Interviewer: The target is a DUF2316 family protein from Gleimia hominis: MSINAKQCDATAHELQNLCNKLTVSPAWIATKLGYANEQYLHEVLAIAPSVNPAEVWRVRDFLCAVAAKEGVRVPAFSVLKSSMRSTAKMWFGNWEVPAVD

The starting nanobody, numbered sequentially along its chain, is: EVQLVESGGGLVQPGGSLRLSCAASGRTSSLFAMAWFRQAPGQEREFVAGIELFFGYKLYADSVRGRFTNSRDNSKNTLYLQMNSLRAEDTAVYYCAAPDEDSDYSELDEDAFKYWGQGTLVTVSS

Predicted starting complex, target first:
């Protein structure tokens, strides 16, 4: 827990800030990701201890896809950089990002 | 640059235990993972166990799952491998490894790792 606390906090803020810039609602996002409710989405955005790392990446990539469609600039992620996606899939397994449409 | 130094290898009877250590030095703040590989005589290096350092996510090869445990001591920049219930087929040189920060590999094989230690020999003898 303590090693990554600063990085986890920064990453959670980066994800939440991106989510806040989008015009789509958290309810819509949760539905597209197949989540039962918004509460689970908030746990993933906060990087709660029980959340699978692959889901954090999946939400990150989905929010970026929505941002591209809305013309919203994606922040420079401090940990979840796009250059690290292949490495993340190697460690955490593959994930599928739903279509934004 | 990152330097990795393994220790803790030795001779042990089947069913015994050993704990390997890997001390990391240099630019260790940029590491996102550390792993153990092993190489038996006449064979390729194979992945044994690894830890991803941001989430603390641990991976194990099927052949060692339940018998080997990765852990890390953050105060000493040291990765440990606790090896229990050792078998003759665990005999190998064990290497500590860390990946290139810009790696674009999709599999946990030796090509995904840039930094390597010198190795430490583990012999499990009946």
């Amino acid at each position: 827990m303590s090693i990554n606390a600063k990085q986890c906090d920064a990453t959670a803020h980066e994800l939440q800030n991106l989510c806040n810039k989008l015009t789509v609602s958290p309810a819509w996002i949760a539905t597209k990701l197949g989540y039962a409710n918004e509460q689970y989405l908030h746990e993933v955005l906060a990087i709660a201890p029980s959340v699978n790392p692959a889901e954090v990446w999946r939400v990150r990539d989905f929010l970026c896809a929505v941002a591209a469609k809305e013309g919203v600039r994606v922040p420079a992620f401090s940990v979840l950089k796009s250059s690290m996606r292949s490495t993340a899939k190697m460690w955490f397994g593959n994930w599928e990002v739903p279509a934004v449409d | 640059e990152v330097q990795l130094v393994e220790s803790g290898g030795g001779l042990v009877q089947p069913g015994g235990s050993l704990r390997l250590s890997c001390a990391a030095s240099g630019r260790t703040s940029s590491l996102f993972a550390m792993a153990w590989f092993r190489q038996a005589p006449g064979q390729e290096r194979e992945f044994v166990a690894g830890i991803e350092l941001f989430f603390g996510y641990k991976l194990y090869a099927d052949s060692v799952r339940g018998r080997f445990t990765n852990s890390r001591d953050n105060s000493k920049n040291t990765l440990y491998l606790q090896m229990n219930s050792l078998r003759a087929e665990d005999t190998a040189v064990y290497y500590c490894a860390a990946p290139d920060e810009d790696s674009d590999y999709s599999e946990l094989d030796e090509d995904a790792f840039k930094y390597w230690g010198q190795g430490t020999l583990v012999t499990v003898s009946s």

Designer: All structures and binding effects here are computed predictions, not measurements.

Interviewer: Is the variant with F32K and E101W predicted to bind better?

Designer: No, far worse. The binder's F32, in CDR1, rests against target M84 and T87, while E101 in CDR3 only grazes M84. The variant has no reliable placement. Swapping a ring for a charge may spoil that contact, but either mutation could be responsible.

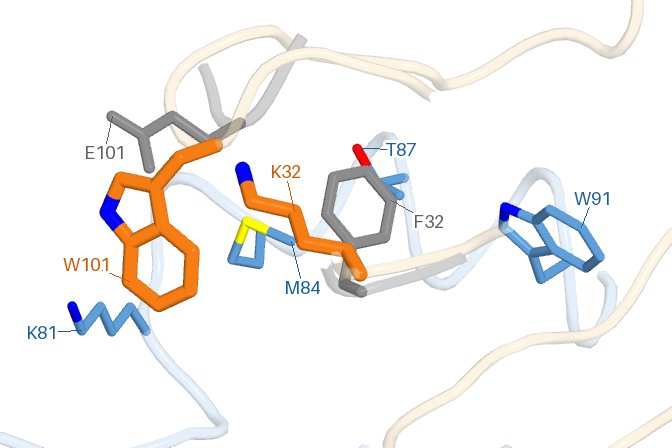
F32K and E101W overlaid on the earlier pose near target M84 and T87, with old side chains gray, new ones orange and target residues blue. In every panel, a dashed line is a polar contact in that particular model; the text counts only contacts that most of the models share.

Interviewer: What's the predicted verdict on Y105W?

Designer: Unfavorable: much weaker binding. This CDR3 tyrosine only brushes target S86, T87 and M90, yet tryptophan leaves the pose uncertain. Such light contacts don't explain so large a loss.

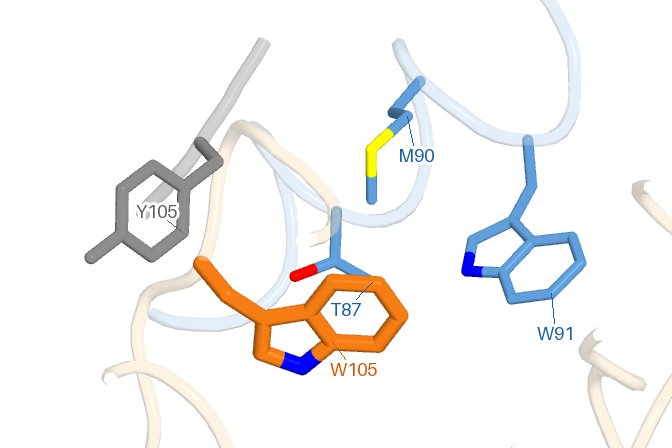
Y105W beside target T87, M90 and W91.

Interviewer: Tell me plainly whether S103T with F113W is expected to help or harm binding.

Designer: It harms it greatly. In CDR3, S103 makes a backbone hydrogen bond to target T87, and F113 has no steady target contact. No dependable pose emerges. Both mutations add bulk and might disturb the loop, but I can't separate them.

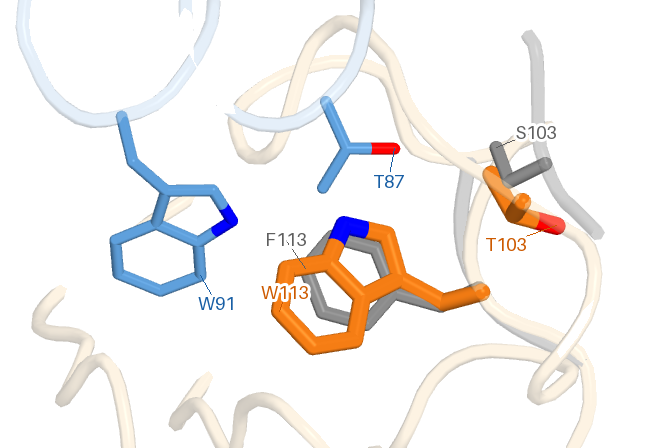
S103T and F113W overlaid on the earlier pose, with target T87 and W91.

Interviewer: With F54L, would you predict a stronger or weaker binder?

Designer: Much weaker. F54 in CDR2 nestles against target Q7, C8, T11 and V79, and leucine yields no convincing placement. It is still hydrophobic, so I infer that the ring's size and shape matter.

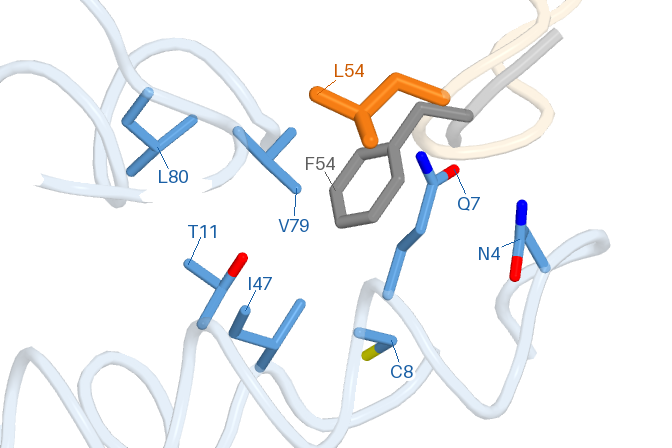
F54L among target Q7, C8, T11 and V79.

Interviewer: Is E52F predicted to improve on the incumbent?

Designer: No, it's a large step backward. The binder's E52, in CDR2, lies against target W91 and F92. Another aromatic might seem suitable there, but the pose becomes unreliable. Glutamate's particular shape or polarity may be needed.

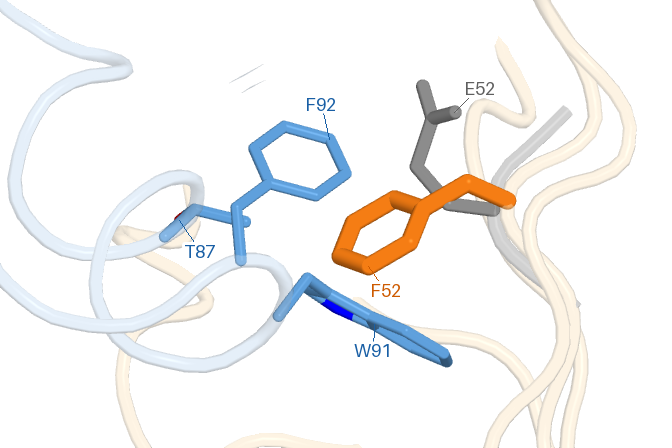
E52F overlaid on the earlier pose near target W91 and F92.

Interviewer: Does F32L make the better binder in the predictions?

Designer: No, a worse one. Phenylalanine sits against target M84 and T87, whereas leucine only skims M84. The binder's Y105 gains contact with M84, T87 and W91, but its A33 and L108 lose W91, and framework N74 loses target I3. The ring apparently helps seat the wider interface.

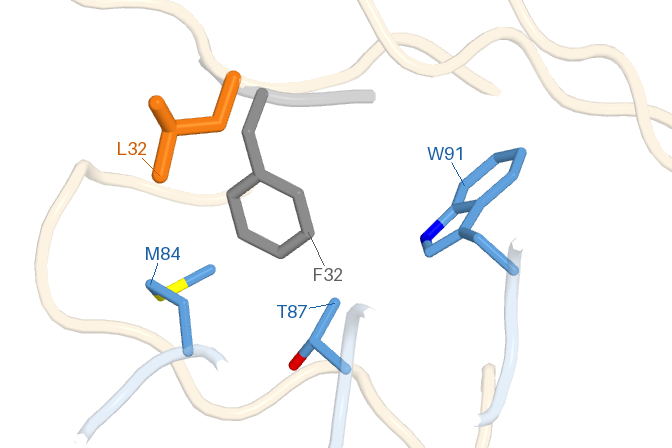
F32L with target M84, T87 and W91.

Interviewer: What's the computed verdict on I51Y with E52L?

Designer: Strongly unfavorable. In CDR2, I51 hardly reaches target W91, while E52 leans on W91 and F92. The variant has no trustworthy pose. That fits the earlier cost of replacing glutamate, though the tyrosine may contribute.

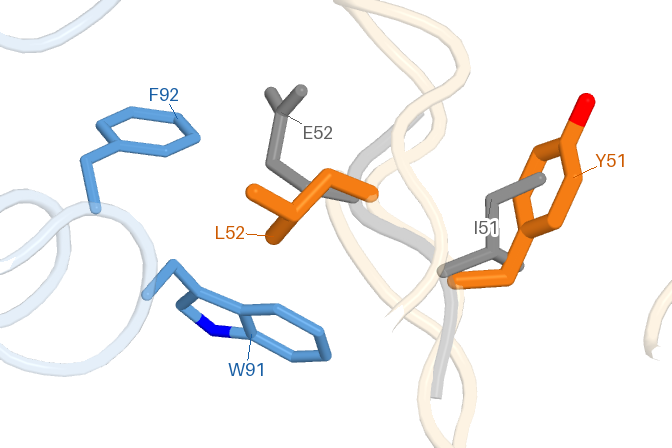
E52L and I51Y overlaid on the earlier pose near target W91 and F92.

Interviewer: Does L59W help or harm predicted binding?

Designer: It harms it badly. The binder's L59, in CDR2, already meets target W91, and tryptophan leaves the placement in doubt. There may be too little room for a larger side chain.

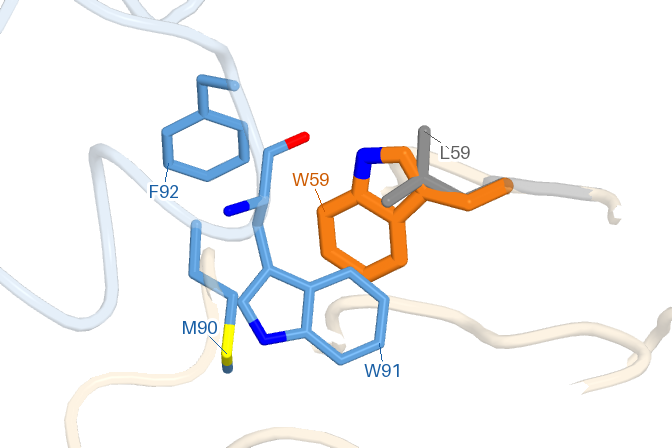
L59W overlaid on the earlier pose near target M90, W91 and F92.

Interviewer: Would you expect L108G to bind more strongly or more weakly?

Designer: Far more weakly. This CDR3 leucine covers target M90 and W91, and with glycine no clear pose appears. Removing the side chain probably sacrifices hydrophobic contact and may loosen the loop.

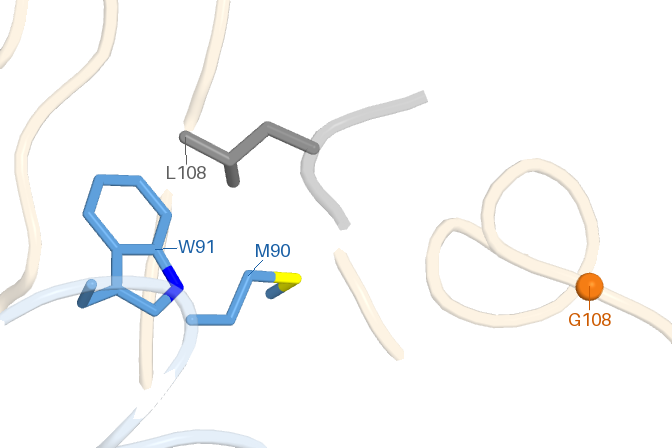
L108G overlaid on the earlier pose near target M90 and W91.

Interviewer: Is I51K a predicted improvement on the incumbent?

Designer: No, a step backward, with an uncertain pose. The binder's I51 has only glancing contact with target W91, which explains little. Since both replacements fare poorly, isoleucine may support CDR2 itself.

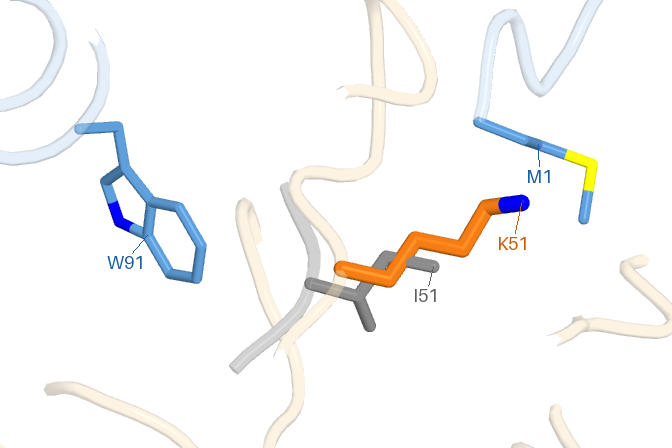
I51K with target M1 and W91.

Interviewer: Is the variant with L53F and S106T predicted to be the better binder?

Designer: Yes, and it replaces the starting design as the incumbent. In CDR2, L53 only brushes target I3 and N4, whereas F53 makes a backbone hydrogen bond to N4. In CDR3, S106 grazes target M90, whereas T106 settles against S86. The ring may position the backbone, and threonine's methyl may improve the fit, but neither gets individual credit.

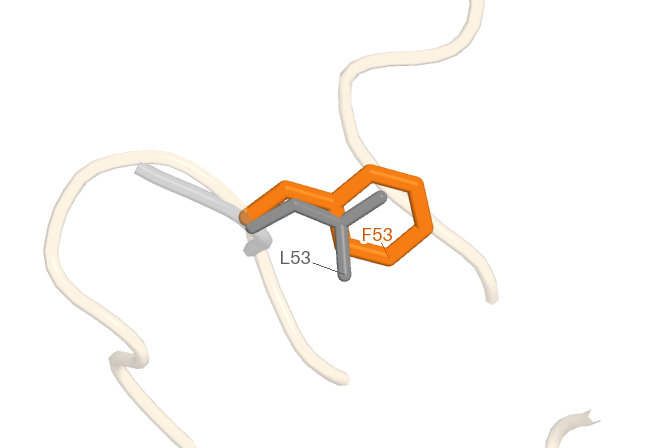
L53F, with no target residue close enough to be drawn.

Interviewer: What's the predicted verdict on F54R?

Designer: Unfavorable: much weaker binding. The incumbent's F54 contacts target Q7, C8, T11, I47 and V79, while arginine gives no credible pose. Together with the leucine result, this suggests the site wants a broad, uncharged ring.

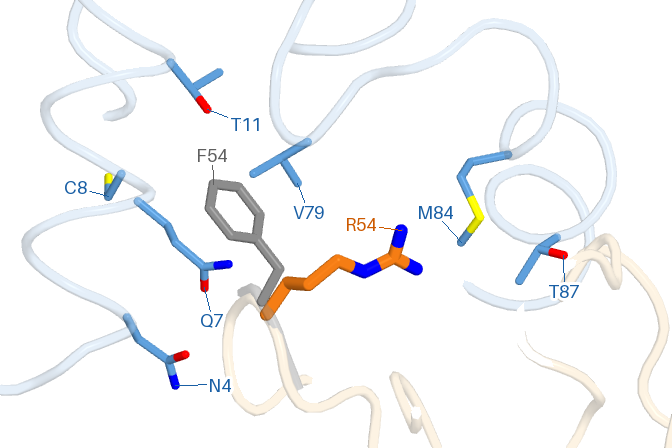
F54R overlaid on the earlier pose near target Q7, C8, T11 and V79.

Interviewer: Plainly, should we expect E52A with E101A to help or harm?

Designer: To harm, severely. The binder's E52 adjoins target W91 and F92, and its E101 skirts K81, S83 and M84. With both trimmed, the placement is unreliable. Every variant replacing E52 has suffered, though this one also removes a second negative charge.

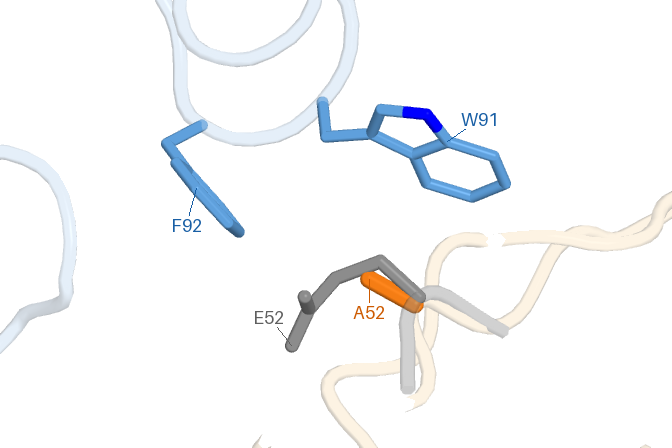
E52A overlaid on the earlier pose near target W91 and F92.

Interviewer: With F53V and L108S, is the modelled binder stronger or weaker?

Designer: Weaker. Position 53 loses its backbone bond to target N4 and just grazes S2, while position 108 lets go of target M90. The pose shifts: binder F32 leaves M84 and T87 for Q7 and V79, binder P99 picks up M84, and binder A33 loses W91. Either smaller side chain could cause the slip.

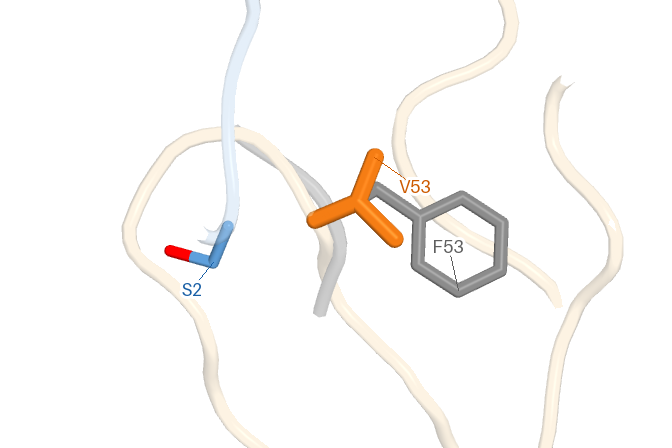
F53V near target S2.

Interviewer: Is A33G predicted to improve on the incumbent?

Designer: Yes, and it is carried forward. This CDR1 alanine presses against target W91, whereas glycine scarcely meets it. Less contact doesn't itself explain a gain, but removing the methyl may give the tryptophan room or let the loop relax.

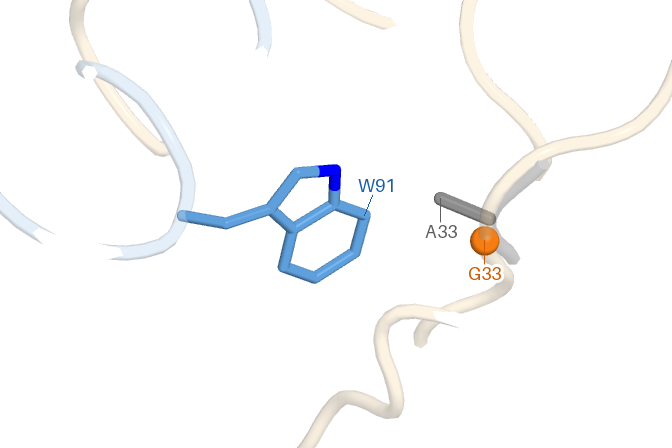
A33G beside target W91.

Interviewer: Is G56E predicted to bind better?

Designer: Yes, and it becomes the incumbent. The CDR2 glycine has no lasting target contact, while glutamate forms a hydrogen bond to target N4. A carboxylate is a good acceptor, so that bond plausibly explains the gain.

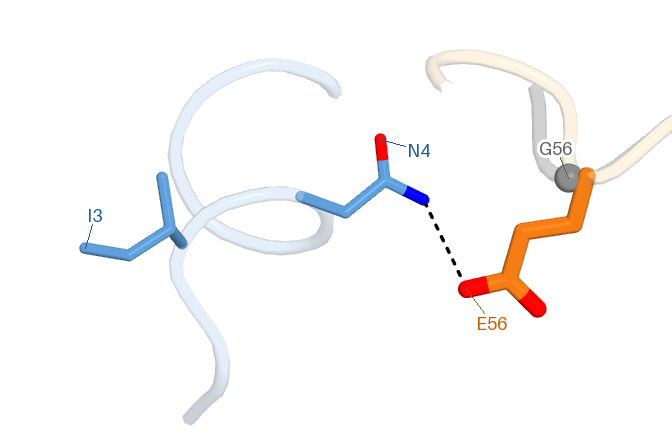
G56E near target I3 and N4.

Interviewer: What's the computed verdict on Y57G?

Designer: Unfavorable: far weaker binding, so the incumbent stays. This CDR2 tyrosine lies against target P53 and F92, while glycine retains only a faint touch on F92. The binder's F113, which contacts target M90 and W91 in the incumbent, loses both. The ring seems to stabilize contacts beyond its own.

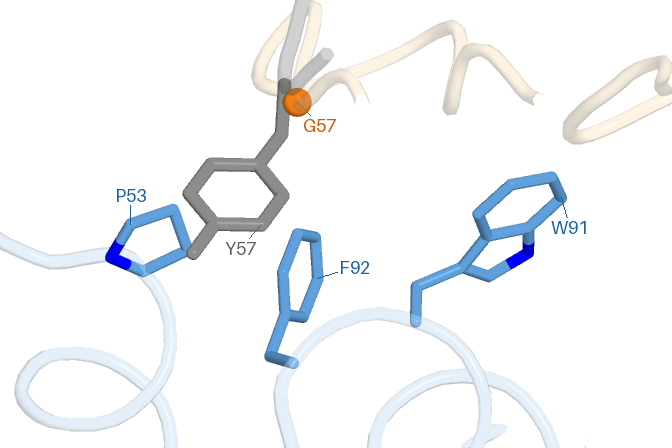
Y57G with target P53, W91 and F92.

Interviewer: Which design is best overall?

Designer: The one carrying A33G, L53F, G56E and S106T. It has a confidently modelled interface and is predicted to bind far better than the start.

Its sequence is: EVQLVESGGGLVQPGGSLRLSCAASGRTSSLFGMAWFRQAPGQEREFVAGIEFFFEYKLYADSVRGRFTNSRDNSKNTLYLQMNSLRAEDTAVYYCAAPDEDSDYTELDEDAFKYWGQGTLVTVSS

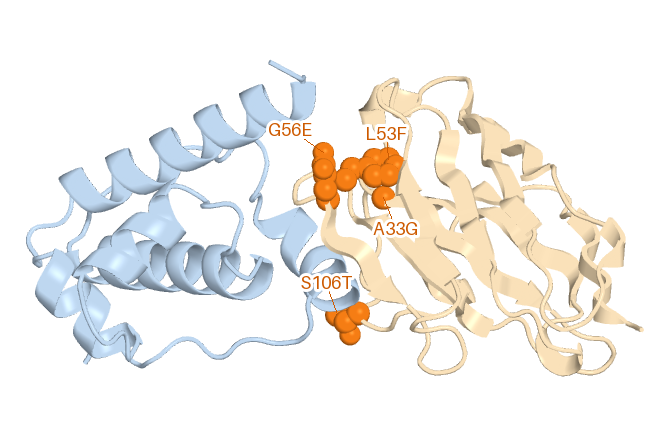
The final complex, with the target pale blue, the binder pale orange and side chains that differ from the start as orange spheres.

Interviewer: What does this target want from a binder?

Designer: The predictions favor aromatic rings in CDR2. Binder F54 fits against target Q7, C8, T11, I47 and V79, and Y57 against P53 and F92. Binder F55 meets I47, P53, V56, L80 and F92, though no variant tests it. In CDR1, F32 is preferred beside target M84.

Around target M90 and W91, they favor closely fitted hydrophobic contact from binder L59, P99, L108 and F113, with glycine at 33 and glutamate kept at 52. Target N4 takes hydrogen bonds from binder E56 and, in the final model, through a backbone contact with F54. Binder T106, against target S86 and K89, is favored together with F53.

The predictions argue against shrinking binder F32, F54, Y57 or L108, putting a positive charge at 51 or 54, replacing E52, or introducing tryptophan at 59 or 105.